Substitutions in a minibinder against the lactose phosphotransferase system repressor

The surface covered by the starting minibinder lay near the amino terminus of the lactose phosphotransferase system repressor, where a loop ran beside helices bearing leucines among charged side chains. However plausible, the structures and binding effects that follow were computed, not measured.

Target sequence: MPKSLPEYGSVPGRRSARCGEIVGGHERLEVLIHALERRQRIVELTRESGRVSVLDLAAQLQVAQETVRRDLAELEVQGLITRVHGGALPADRIEFEGDVGSRRARNPEEKARIARRAVEEIHDAETVFLDEGSTAGYVAKALNPSHHLTVVTASVPVVLSTHAHPLITVVLLGGTVRSRSIAASGELTSRILGDLVIDVAFLGTNGISLKHGLTCPDLSVAAVKRAAIAAARRVVLVTDSTKFGLNSFASFGTIKDLDSIVTGSAAPRRTVELIRNQRVQVVLV

Starting binder: GSEAVRELFRLSQVMNEDELEEFLELYLEVVAGSTDPVDSEVLLIAAWALVEKEERGREAARAILDRVEAFLRRNPNSERFLRELAEIREIANQ

Computed backbone of the complex, before any changes:
């Protein structure tokens, strides 16, 4: 059965027999979730309408105006809306804020360098596979082929980055879309890949180590990556330097399955040397 | 599985650090004894959202991550969850 957050308005007529009206953790959680769902709905309505009023919100959400005013005050403190007389306007904070607290942990410049170098691996390939994930997304944005190129991908972001280029034809693999990555995975995705011949596959990874090879956190994602390795004439791993020495739950390949790795110059020198000894090219950018 | 995760992503956008901490505390109580990996995913998403609330979120996270870790260690095949928690803890300690 699919699991969801606890639902508001538990079964009517059922009450705890406990004396003293003790509120359990489940009931408190349901109350919290209900208030949060209401606030999320206010944000959505504000974006859809461009402007909302306290009166209309109170009527539509069937709560007191004071409840709406408290919600708007909290949402304004968070920068999600801008309060005006009797209502609210959308705010731009979400689009500008991004992940300020994690900005230093990201490697956007390294990933951009990796992507620019990785596209050189296409050479005269007619068909490439582009994986899901941040680094492969940078590769998609860097594509500017001078000949017709078929891009095979399960990743909606990759489609969005590539579909408008006049020389690119995108083949979007179907399957169940994972909300975290907005990419398809599962048996359908892997089976379609098994029927394809791909000149070059560009894969990302969540971990690369000498002992466990290439790993990611999800079995259905690992299956797609394994299918891509099997379908491709050449396999290029695109990964930032932080993935070296990491292992995750699901193996999808060995280092020997790769033809080359494009990664940042901060990759561990000793590990790079040992990988090169396995006849796998490592390009440091 | 993925419905609870999707619902939390939506709700986390409107949660402040006090609400995220309260959510984590309540969720840990509600799912005590659970071995469902969806519960581990929900806790980790909330913990990520909490450390992204800058200094106050990092302080609150430091107070609760040991309890999240204890929950994760009771579940079989918890290595990937513990790895993700270690990343969160690193950020919380910055």
């Amino acid at each position: 059965m699919p699991k969801s957050l606890p639902e508001y308005g538990s079964v009517p007529g059922r009450r705890s027999a406990r004396c003293g009206e003790i509120v359990g953790g489940h009931e408190r959680l349901e109350v919290l979730i209900h208030a949060l769902e209401r606030r999320q709905r206010i944000v959505e309505l504000t974006r859809e309408s461009g402007r909302v009023s306290v009166l209309d919100l109170a009527a539509q959400l069937q709560v007191a105006q004071e409840t709406v005013r408290r919600d708007l005050a909290e949402l304004e403190v968070q920068g999600l809306i801008t309060r005006v007389h009797g209502g609210a306007l959308p705010a731009d904070r979400i689009e500008f804020e991004g992940d300020v607290g994690s900005r230093r942990a990201r490697n956007p410049e390294e990933k951009a360098r990796i992507a620019r170098r990785a596209v050189e691996e296409i050479h005269d390939a007619e068909t490439v596979f582009l994986d899901e994930g941040s680094t492969a997304g940078y590769v998609a944005k860097a594509l500017n082929p001078s000949h017709h190129l078929t891009v095979v991908t399960a990743s909606v972001p990759v489609v969005l980055s590539t579909h408008a280029h006049p020389l690119i034809t995108v083949v979007l693999l179907g399957g169940t879309v994972r909300s975290r990555s907005i990419a398809a995975s599962g048996e359908l995705t892997s089976r379609i890949l098994g029927d394809l011949v791909i000149d070059v596959a560009f894969l990302g990874t969540n971990g690369i180590s000498l002992k466990h090879g290439l790993t990611c956190p999800d079995l259905s994602v690992a299956a797609v990556k394994r299918a891509a390795i099997a379908a491709a004439r050449r396999v290029v791993l695109v990964t930032d330097s932080t993935k070296f020495g990491l292992n995750s739950f699901a193996s999808f390949g060995t280092i020997k399955d790769l033809d080359s790795i494009v990664t940042g110059s901060a990759a561990p020198r000793r590990t790079v040397e040992l990988i090169r000894n396995q006849r796998v090219q490592v390009v440091l950018v | 599985g993925s419905e609870a995760v999707r619902e939390l992503f939506r709700l986390s956008q409107v949660m402040n650090e006090d609400e995220l901490e309260e959510f984590l505390e309540l969720y840990l109580e509600v799912v005590a004894g659970s071995t469902d990996p969806v519960d581990s995913e929900v806790l980790l998403i909330a913990a990520w959202a909490l450390v992204e609330k800058e200094e106050r979120g990092r302080e609150a996270a430091r107070a609760i991550l040991d309890r999240v870790e204890a929950f994760l260690r009771r579940n079989p095949n918890s290595e990937r969850f513990l790895r993700e928690l270690a990343e969160i803890r690193e950020i919380a300690n910055q």

The binder's first two helices supplied most of the interface. Each variant was compared with the baseline, the best design up to that point.

The first variant combined Phe9Ala in helix 1 with Ile45Thr in helix 3. Neither original residue had steady contact with the target. With both substitutions in place, predicted binding rose, and they entered the baseline. The new residues also lacked steady contacts, so although the binder shifted position, the gain had no clear explanation.

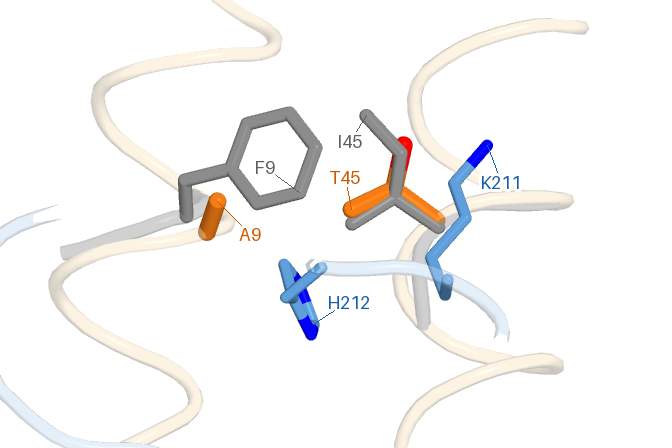
Phe9Ala and Ile45Thr near target Lys211 and His212, with old side chains gray, new ones orange and target residues blue. Here and below, any dashes link polar atoms that lie close in one sampled model; the text goes by what most predictions agree on, which may be fewer bonds.

Next came Phe23Met in helix 2 and Trp48Asp in helix 3. Phe23 had rested on target Leu29 and Leu32, while Trp48 had no steady partner. In this binder, the pair greatly reduced predicted binding. In a shifted pose, Met23 kept both leucines and Asp48 met target Arg103 and Arg104. Losing two aromatic rings may have loosened the binder's own packing.

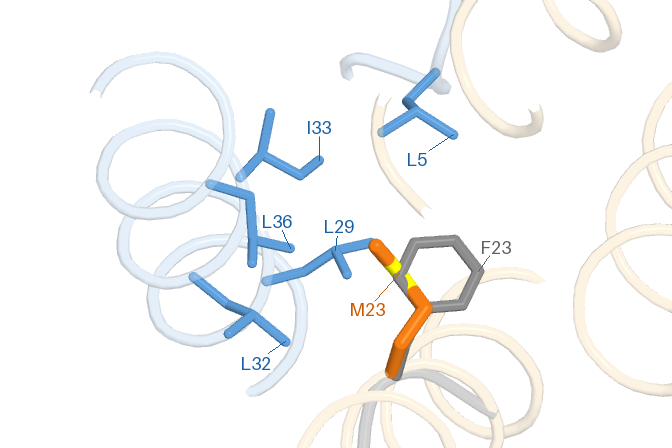
Phe23Met among target Leu29, Leu32 and Ile33.

Glu7Pro replaced a helix 1 glutamate that had no consistent target contact in this baseline. It appeared to impair modelled binding. Proline found no partner either, and the binder moved. Lacking an amide hydrogen, proline may have disturbed the helix.

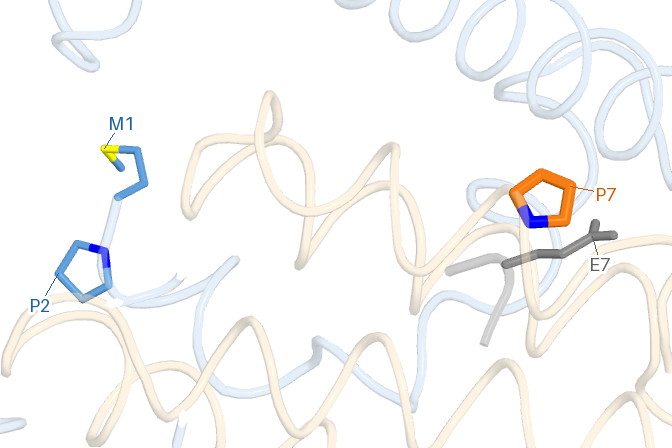
Glu7Pro near target Met1 and Pro2.

Val14Trp altered the end of helix 1, where valine nestled among target Leu36, Arg39, Gln40, Leu75 and Leu80, its backbone hydrogen-bonded to Gln78. The variant fell far below the baseline in predicted binding. Tryptophan kept that bond and touched Gln40, Val43 and Leu80, but lost Leu36, Arg39 and Leu75. It was probably too large for the pocket.

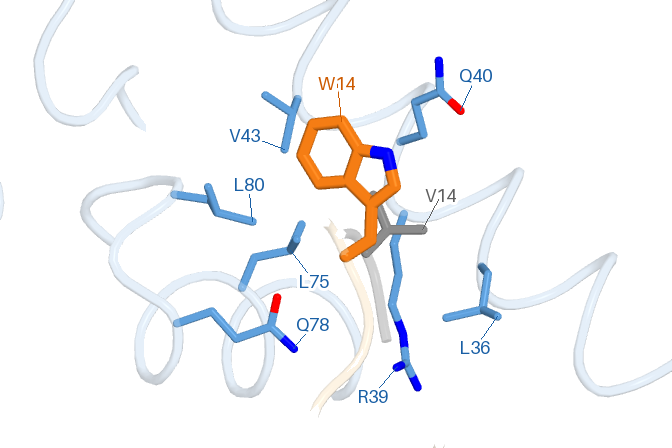
Val14Trp beside target Leu36, Gln40, Val43 and Leu80.

Val42Tyr in helix 3 came with Glu54Asp in a loop. The old residues had only grazed target Leu5 and Arg104, respectively. Together, the substitutions made computed binding much weaker. Tyr42 lay against target Leu5 and Pro6 and hydrogen-bonded to the Ser4 backbone, while Asp54 had no steady partner. The pose shifted, so accommodating the ring may have compromised the overall fit.

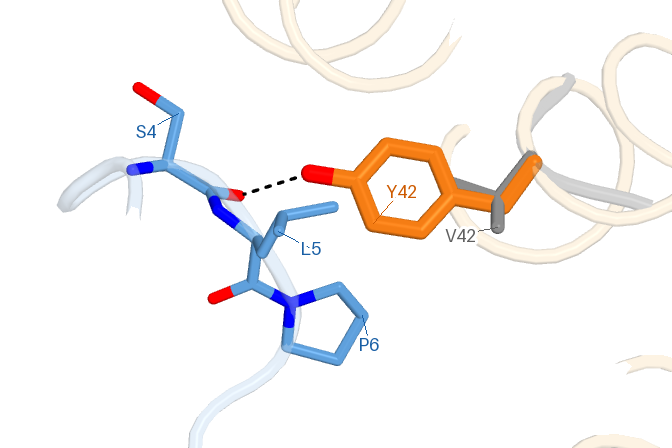
Val42Tyr beside target Ser4, Leu5 and Pro6.

Val14Thr changed the pocket valine again, alongside Val38Pro at a helix 3 position without steady target contact. With these in place, predicted binding fell sharply. The binder could not be placed reliably, leaving its contacts unknown. Threonine is about valine's size, but its hydroxyl may have been costly to bury among leucines. Proline could also have disturbed its helix.

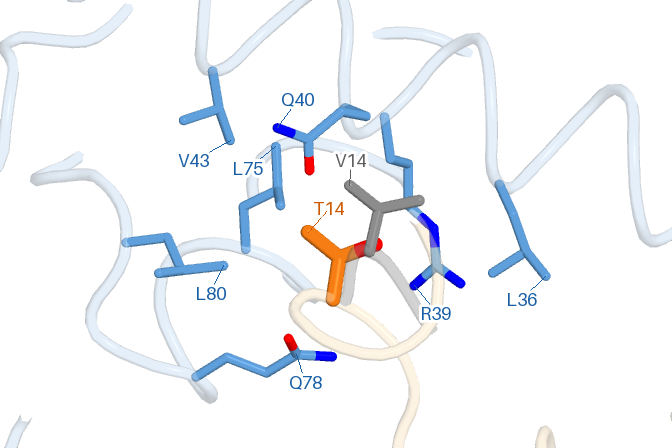
Val14Thr with target Leu36, Leu75 and Leu80.

Val14Ala and Phe23Tyr altered both the pocket valine and the ring resting on target Leu29 and Leu32. In this binder, they severely reduced expected binding. Again, no trustworthy pose emerged. Alanine may have underfilled the pocket, or tyrosine's hydroxyl may have suited the leucines poorly.

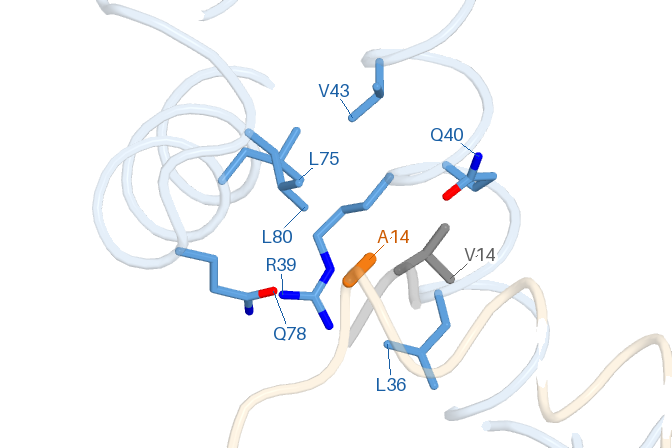
Val14Ala with target Leu36, Arg39, Leu75 and Leu80.

Glu19Asp shortened a helix 2 residue that touched target Leu32, formed a salt bridge with Arg39 and sat near the like-charged Glu74. It appeared to improve predicted binding and was carried forward. Aspartate stayed near Glu74 but lost both favorable contacts, and binder Phe23 lost contact with Leu32 too. These changes did not explain the gain.

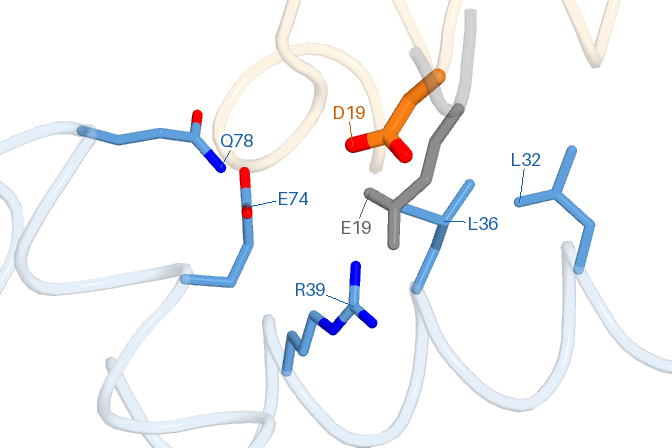
Glu19Asp near target Leu32, Arg39 and Glu74.

Leu26Ser in helix 2 was paired with Ile91Val in helix 5. Leu26 had leaned on target Arg28 and Leu29, and Ile91 on Leu274. The variant was predicted to trail the baseline by a wide margin. Val91 retained Leu274, whereas Ser26 kept only Leu29. A small polar serine probably covered this patch poorly, although its effect was not isolated.

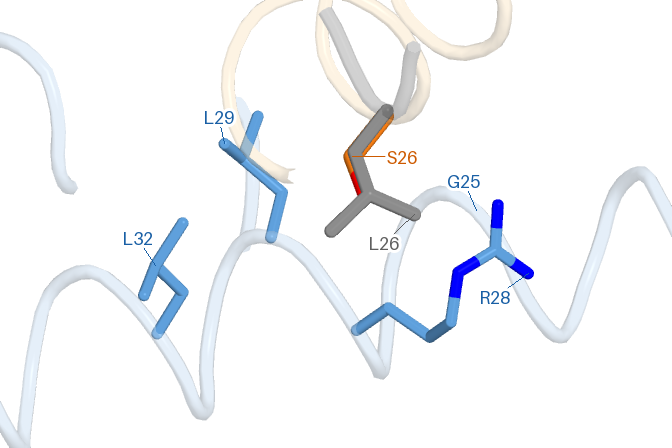
Leu26Ser beside target Arg28 and Leu29.

Ala4Gly in helix 1 accompanied Val30His in helix 2. Ala4 had touched target Ser4 and Leu5 and shared a backbone hydrogen bond with Lys3, while Val30 had covered His26 and Leu29. The pair made modelled binding weaker. His30 kept Leu29 and hydrogen-bonded to His26, but Gly4 merely brushed Leu5. In the shifted pose, binder Glu7 lost Leu5 and binder Glu22 lost its salt bridge to Arg28. Glycine may have frayed the start of helix 1.

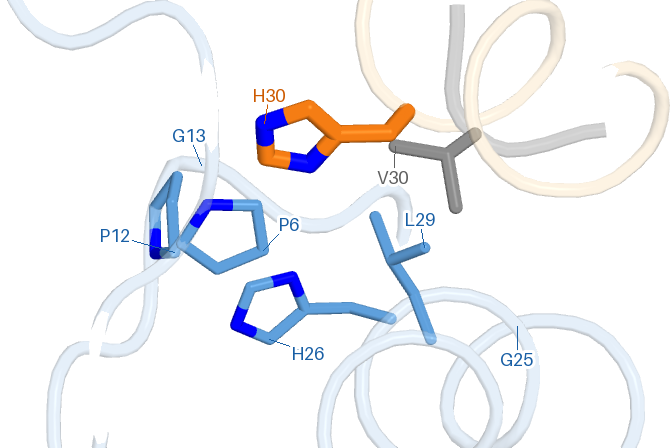
Val30His beside target His26 and Leu29.

Asn16Glu and Glu52Gln followed. Asn16, in the loop after helix 1, had hydrogen-bonded to target Glu74, and Glu52 in helix 3 to the backbone of target Leu210 and Lys211. With both substitutions in place, predicted binding dropped steeply. No dependable pose was found. Glu16 might have repelled Glu74, and neutral Gln52 might have accepted hydrogen bonds less well.

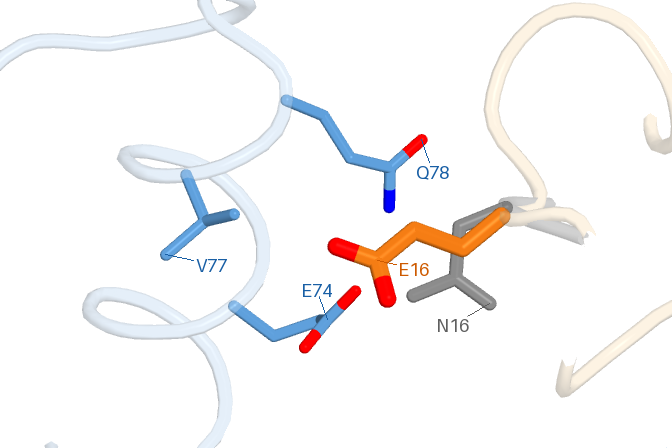
Asn16Glu, overlaid on the earlier pose, near target Glu74 and Gln78.

Glu3His and Asn16Leu replaced a helix 1 contact with target Pro2 and, again, the hydrogen-bonding partner of Glu74. In this binder, they reduced computed binding. His3 now touched target Ser4, and Leu16 lay against Gln78. Leucine's side chain cannot hydrogen-bond, so losing the link to Glu74 was a plausible cause.

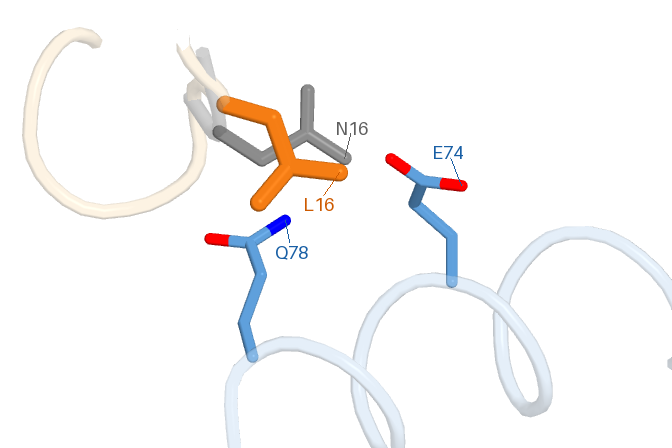
Asn16Leu beside target Glu74 and Gln78.

Ala4Pro and Gln13Asn changed opposite ends of helix 1. Ala4 had contacted target Lys3, Ser4 and Leu5, and Gln13 had hydrogen-bonded to the backbone of target Asn247. The pair appeared to improve predicted binding and joined the baseline. Pro4 kept only Leu5, while Asn13 preserved the hydrogen bond and added contact with Leu246. Binder Ala9 gained contact with His212 and a backbone hydrogen bond to Asn247. The shorter amide may have let the helix settle closer, and proline is often tolerated in a helix's first turn, but neither was tested alone.

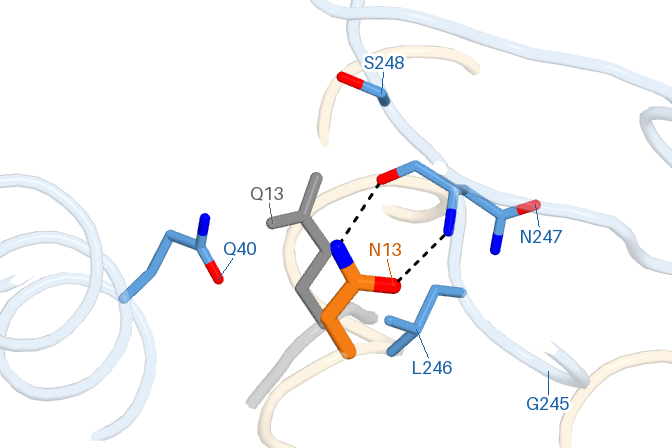
Gln13Asn beside target Leu246 and Asn247.

Leu8Val in helix 1 came with Val31Thr in helix 2. Leu8 had pressed against target Leu5, and Val31 against Gly9. This variant underperformed the baseline in predicted binding. Both contacts became marginal, while binder Pro4 lost Leu5 and binder Tyr27 lost Leu29, suggesting looser nonpolar packing.

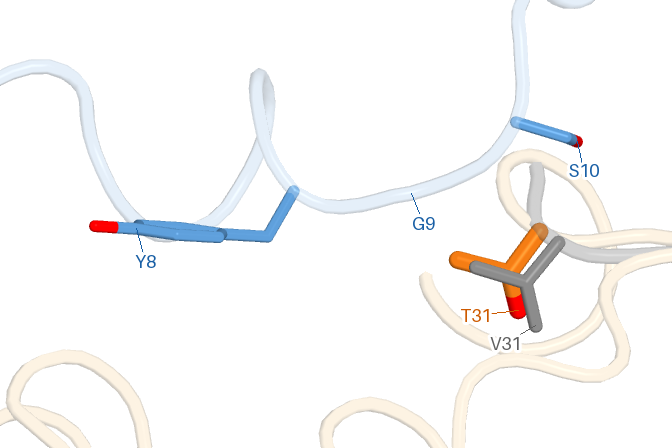
Val31Thr near target Tyr8, Gly9 and Ser10.

Val31Thr was then made alone, at the same contact with target Gly9. It made predicted binding essentially no different, and the baseline stayed. Thr31 had no steady partner, and binder Tyr27 again lost Leu29, so those contacts seemed dispensable. By inference, the preceding decline involved Leu8Val, whose shorter side chain scarcely reached Leu5.

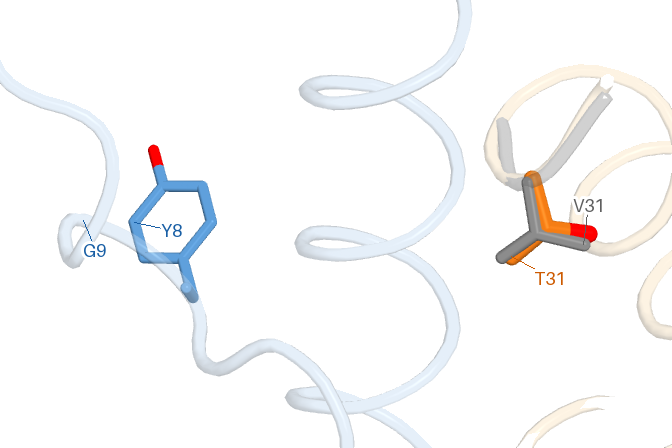
Val31Thr near target Tyr8 and Gly9.

Ser12Thr in helix 1 was combined with Arg89His in helix 5. Ser12 had hydrogen-bonded to target Asn247, while Arg89 had no lasting target contact. With both in place, expected binding fell. Thr12 kept the bond and His89 remained unengaged, so their contacts left the decline unexplained.

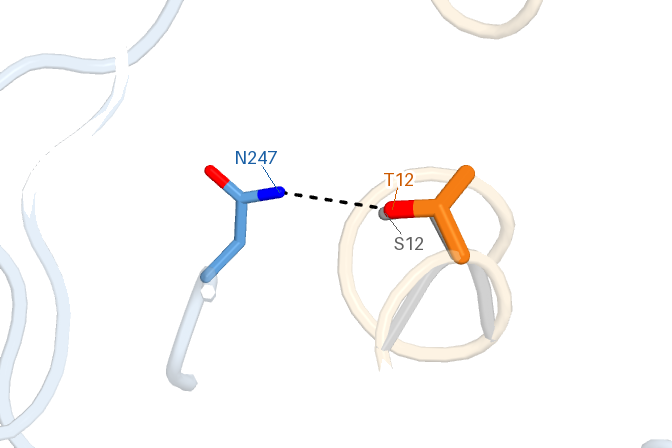
Ser12Thr beside target Asn247.

Asn13Met and Asp39Tyr replaced the amide against target Leu246 and Asn247 and a helix 3 residue that grazed target Tyr8. In this binder, they greatly reduced predicted binding. Met13 only skimmed target Arg47, Gln78 and Leu80, and Tyr39 had no steady partner. The pose shifted, and binder Ala9 lost His212 and Asn247. Removing the amide's hydrogen bond may have released helix 1 from that region.

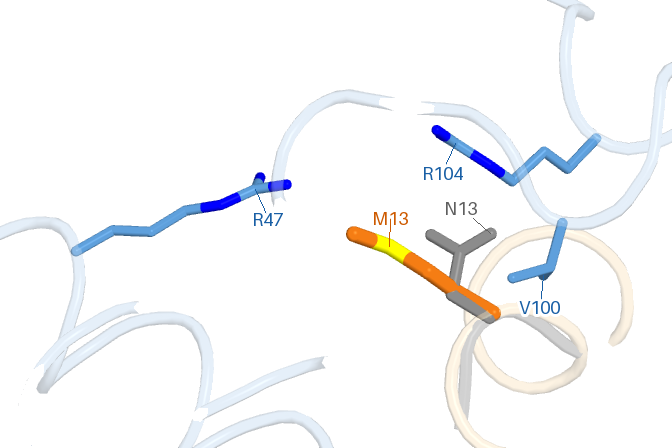
Asn13Met with target Arg47, Val100 and Arg104.

The best design overall carried Ala4Pro, Phe9Ala, Gln13Asn, Glu19Asp and Ile45Thr. It had a confidently modelled interface and was predicted to bind far better than the start.

Final binder: GSEPVRELARLSNVMNEDDLEEFLELYLEVVAGSTDPVDSEVLLTAAWALVEKEERGREAARAILDRVEAFLRRNPNSERFLRELAEIREIANQ

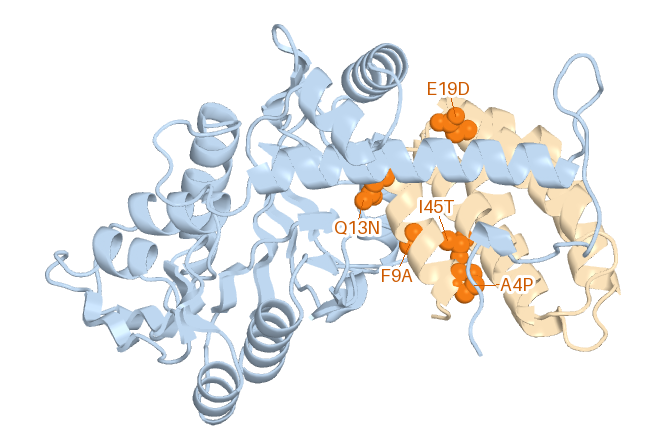
The final complex, with the target pale blue, the binder pale orange and the substituted side chains as orange spheres.

The predictions favored a binder with a closely fitted nonpolar face: Val14 in the pocket lined by target Leu36, Leu75 and Leu80, Phe23 and Leu26 over the patch around target Leu29, and Leu8 reaching target Leu5. Around that face, they favored short polar side chains, with binder Ser12 and Asn13 hydrogen-bonding to Asn247 and binder Asn16 to Glu74. Aspartate was preferred to glutamate at binder position 19, even at the cost of a salt bridge.

The changes to avoid in the binder were larger, smaller or more polar residues at 14, shorter ones at 8 and 26, replacement of the asparagines at 13 and 16, glycine at 4, proline at 7 and a bulky ring at 42. Apart from Val14Trp and Glu7Pro, these warnings came from paired substitutions, so the blame on any single position remained an inference.